A protein surface that mixes exposed carboxylates with very small residues poses a double problem: its charges need polar partners to replace water, while its alanines and glycines offer little to grip. Such a site, built from strands and loops, was presented to a nanobody by a DUF4183 domain-containing protein from Bacillales. All structures and effects described here came from computational prediction and may not reflect real binding.

Target sequence: MALKIMKLAVFATTNVTANPVVSTFFYENAAQVVGAGTITIPVESFWTDTGANASTLPALTTNNSFFNVFINGIQQMGNLLAYTPGDTGTGQLVVTVPEGSTVEAGVPIVLSVTNYTPAAATDILT

Starting nanobody: EVQLVESGGGVVQPGGSLRLSCVASRIIVGFSIMAWYRQTPGNQRDWLATISIFGRLYYADSVKGRFTVSRDNAKNTVYLQMNSLRPEDTALYYCRDSRYDYWGQGTLVTVSS

The predicted pose of the binder on its target:
């Protein structure tokens, strides 16, 4: 007599959403900076994507965020950047200009911050 | 090939005025960052003024209030209006596209009594 093991039939469907929120901030460098030096941009000196003055740099969602900085359309290495989230008086971006480099007056500096709030919904059918 | 051609240089007495022009080809000045520099013999080029893509104006402290940068997008031309000129303003003046790093050949300005 052969023993049969009954197998439970379980079907699962999972819907996953990434839920990105992108915040884009624009600044024009006000005067030539010849390295070595820094450019400190308080949040109120940025424009938002709509052209309004910015008032908040968003917090970075733990393990679900990143930011990029572009100077004259060129992405900057992260070791040259210090991002401090916060409202007016606290939030700022600091860009390091290394020796041998120059950031010209009028050059755009674009900060793009991406935060995700991932969600998953699973339906189990028996 | 991109060309930036400066003109309007010359000899002027102290206190006088000159308007420099920079005509661009194969770039659009309204979509770039256009700047003026000057150079005296034996020295590096000094930044003077910039007009950004958005039309914002930036000046070095040494020329603020005396020099004005502007552009005419229809003529693809950038201008430097220089007022209250001094002997120390004597230099070779360059137009630069700071977005793509192109330079003109320069135009000589001499301020002498």
């Amino acid at each position: 007599m052969a023993l049969k093991i009954m197998k439970l039939a379980v079907f699962a469907t999972t819907n996953v959403t990434a839920n990105p929120v992108v915040s884009t901030f624009f600044y024009e460098n006000a005067a030539q900076v010849v390295g070595a030096g820094t450019i400190t941009i308080p949040v109120e000196s940025f424009w938002t994507d709509t052209g309004a003055n910015a008032s908040t740099l968003p917090a970075l969602t733990t393990n679900n965020s990143f930011f990029n900085v572009f100077i004259n359309g060129i992405q900057q290495m992260g070791n040259l950047l210090a991002y401090t989230p916060g409202d007016t008086g606290t939030g700022q971006l600091v860009v390091t200009v290394p020796e041998g480099s120059t950031v010209e007056a009028g050059v755009p500096i674009v900060l793009s911050v991406t935060n995700y709030t991932p969600a998953a919904a699973t339906d189990i059918l028996t | 090939e991109v060309q930036l051609v400066e003109s309007g240089g010359g000899v002027v007495q102290p206190g006088g005025s000159l308007r420099l022009s920079c005509v661009a080809s194969r770039i659009i000045v309204g979509f770039s960052i256009m700047a003026w520099y000057r150079q005296t013999p034996g020295n590096q080029r000094d930044w003077l003024a910039t007009i950004s893509i958005f039309g914002r104006l930036y000046y070095a402290d040494s020329v603020k209030g005396r020099f004005t940068v502007s552009r005419d997008n229809a003529k693809n031309t950038v201008y430097l209006q220089m007022n209250s000129l001094r002997p120390e303003d004597t230099a070779l003046y360059y137009c630069r596209d700071s977005r793509y790093d192109y330079w003109g050949q320069g135009t000589l300005v001499t301020v002498s009594s």

Residues were numbered sequentially along each chain, without an antibody numbering scheme. In the starting model, the nanobody's Ser52 and Tyr58 hydrogen-bonded to target Glu28, while its Tyr37 and Arg96 engaged target Glu104. Each variant was made from, and compared with, the best design so far, called the parent sequence.

When it came to Y58P, predicted binding became far weaker. Tyr58, in the binder's CDR2, had hydrogen-bonded to target Glu28 and rested against Glu28, Ala30 and Gly106. The proline variant could not be placed reliably on the target. Proline lacks both the hydroxyl and the broad ring, and may also have strained the backbone.

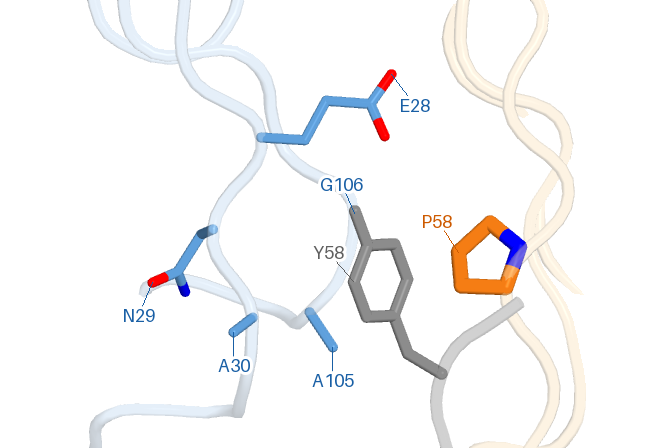
Y58P is shown with the old side chain in gray, the new one in orange, and target residues, including Glu28, Ala30 and Gly106, in blue. Here and below, any dashes link polar atoms that lie close in one sampled model; the text follows the consensus of the predictions, so the two can differ.

The predicted affinity of T50G fell steeply from that of the parent sequence. Thr50, also in CDR2, had sat against target Ala105, and without it the binding geometry became uncertain. Glycine probably left a gap that so small a partner could not fill.

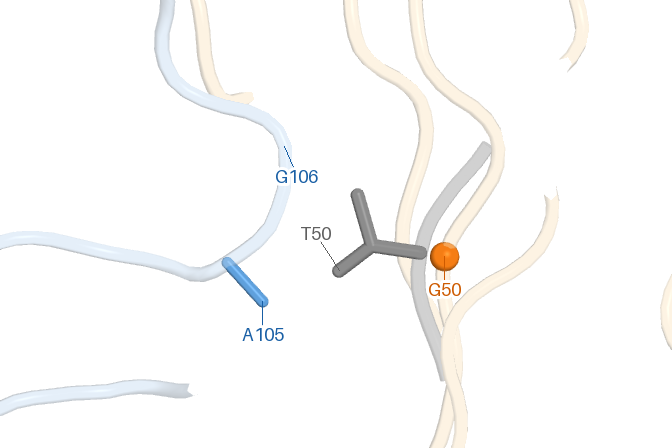
T50G is shown beside target Ala105 and Gly106.

The S98R variant was predicted to be a far worse binder than the parent sequence. Ser98, in CDR3, had touched target Glu104. Arginine might seem a natural partner for that carboxylate, but no dependable complex emerged. With the binder's Arg96 already paired there, a second long cation may have been hard to accommodate.

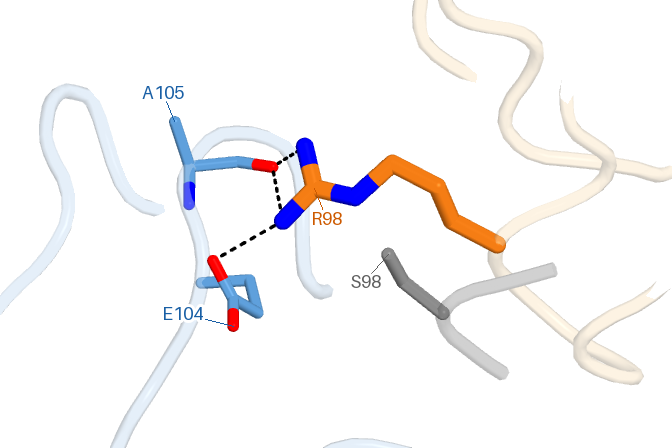
S98R is shown near target Glu104 and Ala105.

With F54N/S98Y, modelled binding weakened. The binder's Phe54, in CDR2, had only grazed target Glu28, while Ser98 had lain against Glu104. The variant's placement was uncertain, and although a rigid tyrosine ring may have crowded position 98, the two mutations could not be judged separately.

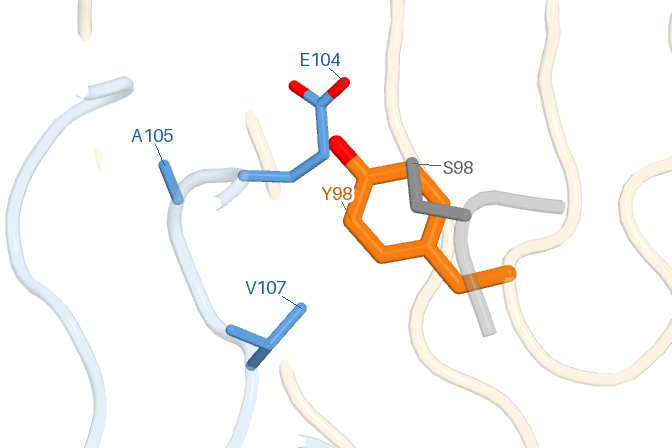
S98Y is shown with target Glu104, Ala105 and Val107.

Y58V brought a large decline in expected affinity and left no trustworthy model of the complex. Valine suits a strand far better than proline does, so this second loss pointed to the tyrosine side chain itself. A short hydrocarbon could neither bond to target Glu28 nor, presumably, span Ala30 and Gly106.

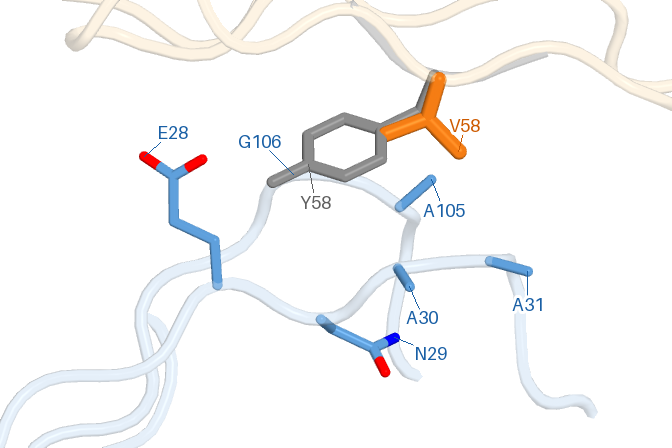
Y58V, laid onto the earlier design's pose, is shown with target Glu28, Ala30 and Gly106.

By prediction, the T50L variant bound much less well than the parent sequence. The threonine's contact with target Ala105 gave way to an ill-defined complex. Since both removing and enlarging this side chain were costly, the space appeared closely matched to threonine.

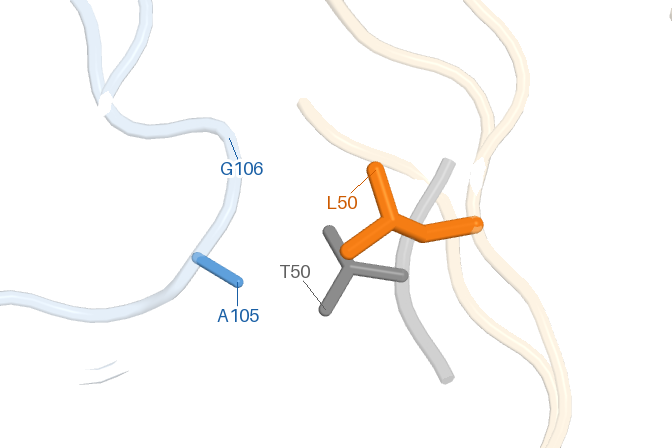
T50L is shown next to target Ala105 and Gly106.

As for G30E, predicted binding improved, and this variant became the parent sequence. Neither glycine nor glutamate at this CDR1 position made lasting contact with the target, so the contacts did not explain the gain. Replacing a flexible glycine may have steadied the loop.

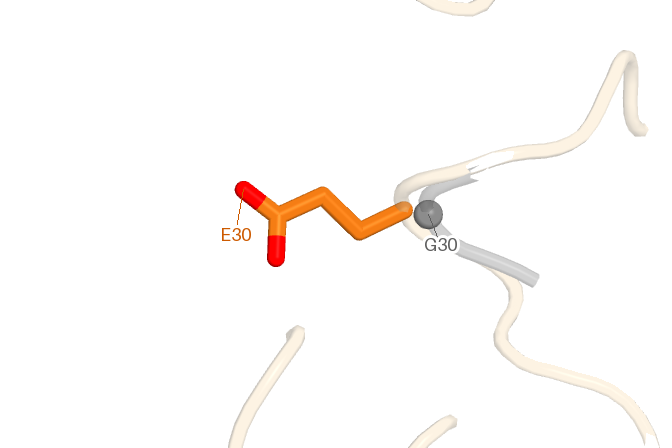
G30E is shown with no target residue close enough to be drawn.

Computed affinity for Y58W/R96L dropped far below that of the new parent sequence, and the binding geometry was unresolved. The pair removed the tyrosine hydroxyl that bonded to target Glu28 and the CDR3 arginine that formed a salt bridge with target Glu104. Both carboxylates thus lost a partner, and either loss could have mattered.

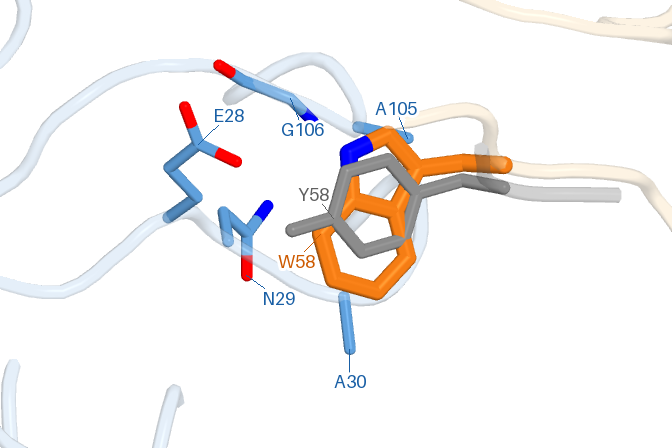
Y58W is shown with target Glu28, Ala30 and Gly106.

The T50K variant was modelled as a much poorer binder than the parent sequence and had no reliable placement. Lysine put a long, charged chain where threonine had fitted against target Ala105. Any attraction to nearby Glu104 was apparently outweighed by the difficulty of housing it.

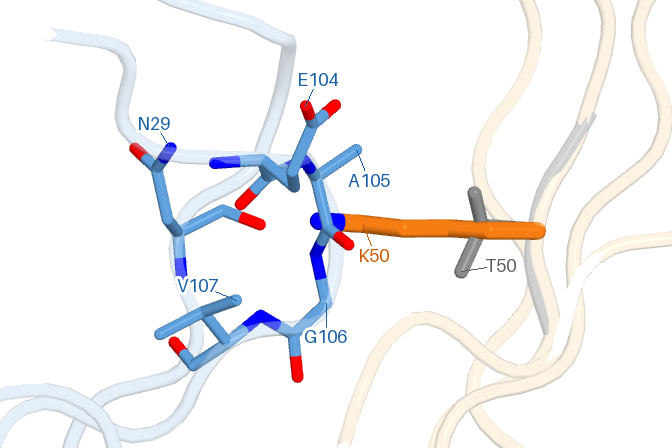
T50K, laid onto the earlier design's pose, is shown with target Glu104, Ala105, Gly106 and Val107.

In the case of T50D, predicted binding worsened, though less severely than with the earlier replacements of Thr50. The complex again became uncertain. Aspartate is close to threonine in size, but a carboxylate is costly to strip of water, and the methyl group of target Ala105 offered no compensation.

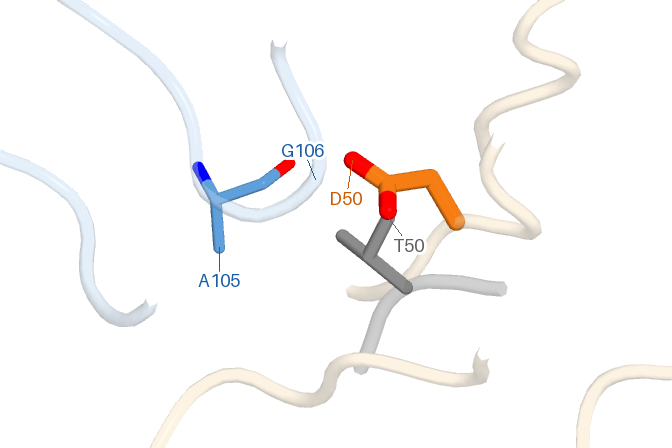
T50D is shown alongside target Ala105 and Gly106.

Expected affinity declined sharply with S52L. Ser52, in CDR2, had hydrogen-bonded to target Glu28 and lain close to Gly106, whereas the leucine variant found no well-defined position on the target. Leucine removed the hydroxyl and probably added more bulk than this close approach allowed.

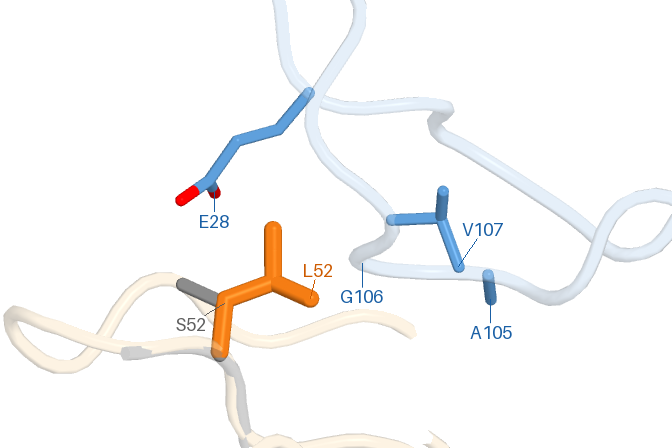
S52L, laid onto the earlier design's pose, is shown with target Glu28, Gly106 and Val107.

The T50N/Y58L variant was predicted to bind far more weakly than the parent sequence. It altered both the threonine facing target Ala105 and the tyrosine bonded to target Glu28, and gave no credible complex. Leucine could not supply that hydrogen bond, but the effect of the asparagine was not isolated.

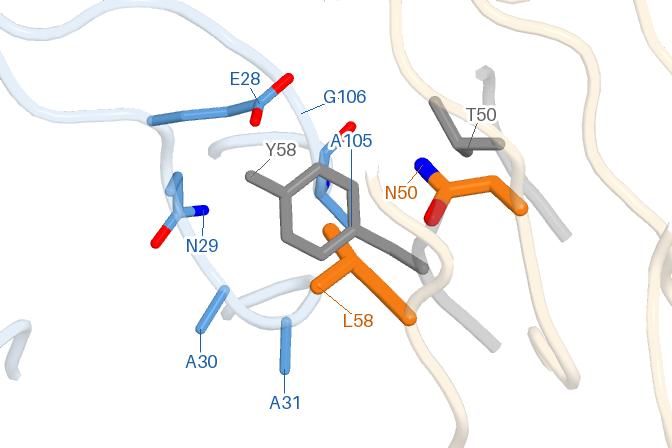
T50N/Y58L is shown with target Glu28, Ala30, Ala105 and Gly106.

With I53R/F54N, predicted binding stayed about where it was, and the parent sequence was retained. In CDR2, Ile53 had brushed target Glu28, and arginine there made no persistent contact. Phe54, which leaned on Glu28 in this parent, became an asparagine that hydrogen-bonded to it. One kind of contact seemed to have been traded for another. This tolerance also hinted that tyrosine had caused the loss in F54N/S98Y, although the backgrounds differed.

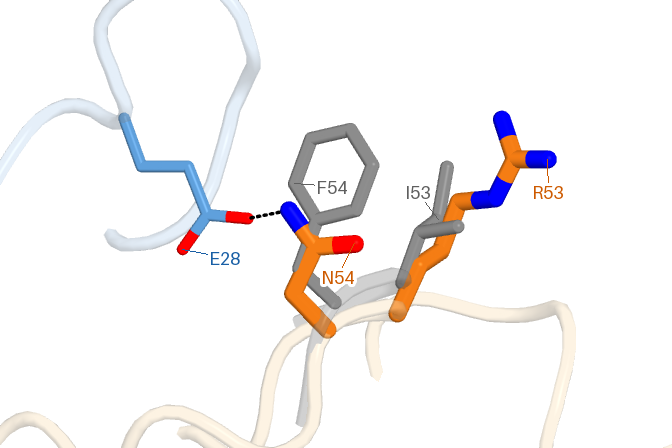
I53R/F54N is shown beside target Glu28.

For Y58W alone, computed affinity fell a long way, and the complex was poorly defined. Tryptophan kept an aromatic face, but it is larger than tyrosine and probably could not present a donor to target Glu28 from the same place. This mutation sufficed to account for the loss in Y58W/R96L, leaving the importance of Arg96 unsettled.

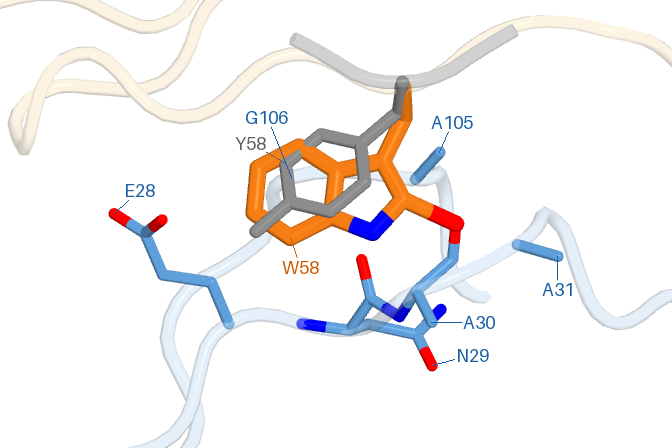
Y58W is shown among target Glu28, Asn29, Ala30, Ala31, Ala105 and Gly106.

The S98I variant was a better predicted binder than the parent sequence and replaced it. In that parent, Ser98 no longer touched the target consistently. Ile98 lay against target Glu104 and made a backbone hydrogen bond to target Asn72. Elsewhere, the binder's Thr50 gained a hydrogen bond to the backbone of Ala105, while its Phe54 lost contact with Glu28. A compact, branched side chain may have covered the nonpolar stem of Glu104 and steadied CDR3 without the reach of arginine or tyrosine.

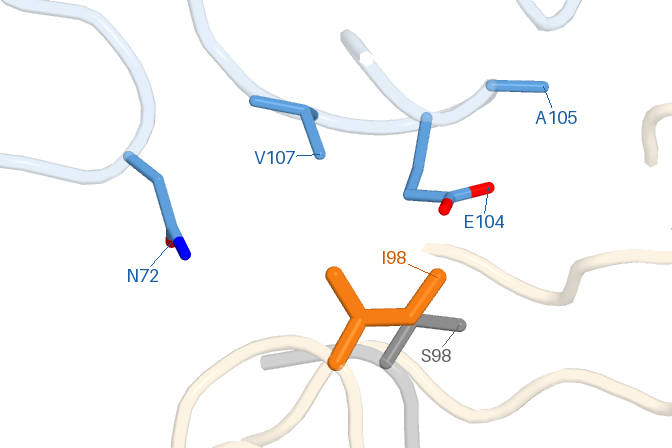
S98I is shown with target Asn72, Glu104, Ala105 and Val107.

When it came to I28D/R99N, modelled binding strengthened, and both mutations passed into the parent sequence. The binder's position 28, in CDR1, had no stable target contact before or after. In CDR3, Arg99 had only skimmed target Asn72, whereas Asn99 hydrogen-bonded to it, as suits two amides that can each donate and accept. The bond from Thr50 to the Ala105 backbone disappeared. The new bond was a plausible source of the gain, but neither mutation was tested alone.

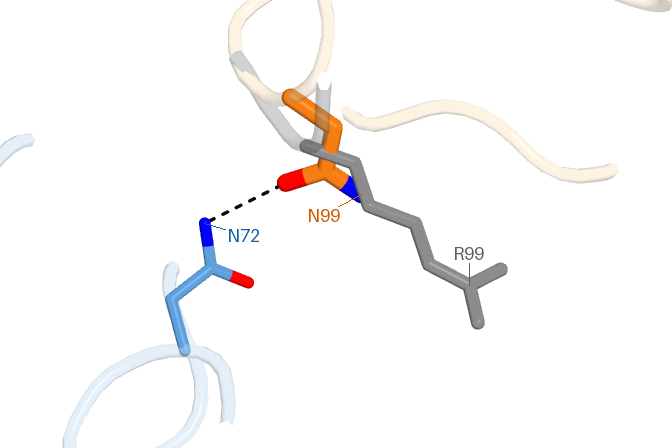
R99N is shown next to target Asn72.

The predicted affinity of S52G was lower than that of the parent sequence. Serine's hydrogen bond to target Glu28 was reduced to a glancing contact, and a new contact between the binder's Phe54 and the target's Trp47 evidently did not compensate. Because glycine adds no bulk, this result suggested that the hydroxyl itself was valuable.

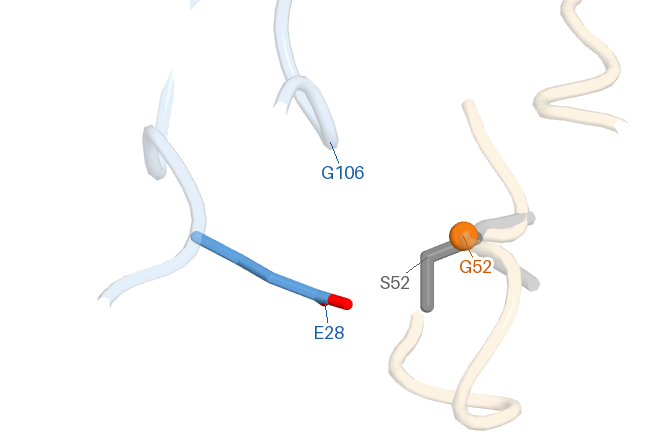
S52G is shown with target Glu28 and Gly106.

The best design overall therefore carried I28D/G30E/S98I/R99N. It was predicted to bind far better than the starting nanobody, with a confidently modelled interface.

Final nanobody: EVQLVESGGGVVQPGGSLRLSCVASRIDVEFSIMAWYRQTPGNQRDWLATISIFGRLYYADSVKGRFTVSRDNAKNTVYLQMNSLRPEDTALYYCRDINYDYWGQGTLVTVSS

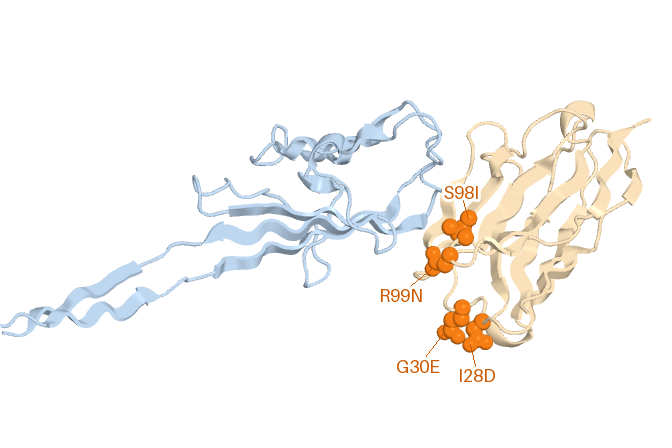
The final complex is shown with the target in pale blue, the binder in pale orange, and the side chains that differ from the start as orange spheres.

Taken together, the predictions favored well-placed polar partners for the target's glutamates and a close fit over its small residues. Target Glu28 was best served by two binder hydroxyls, a small one at Ser52 and an aromatic one at Tyr58, whose ring also covered Ala30 and Gly106. Target Ala105 called for the compact, uncharged Thr50. Target Glu104 was held by a hydrogen bond from Tyr37, a salt bridge from Arg96 and nonpolar contact from Ile98, while target Asn72 accepted the short amide of Asn99.

The binder's Ile33 against Gly106 and Val107, its Trp47 against Ala31, Gln32 and Ala105, and its Arg56 against the target's Trp47 completed the interface, although these, like Tyr37, were never varied. Binder positions 53 and 54 tolerated a polar pair, and acidic residues at 28 and 30 accompanied predicted gains without lasting target contact. The predictions argued against replacing Tyr58, even with another aromatic; against emptying, enlarging or charging position 50; against removing the hydroxyl at 52; and against arginine, and probably tyrosine, at 98.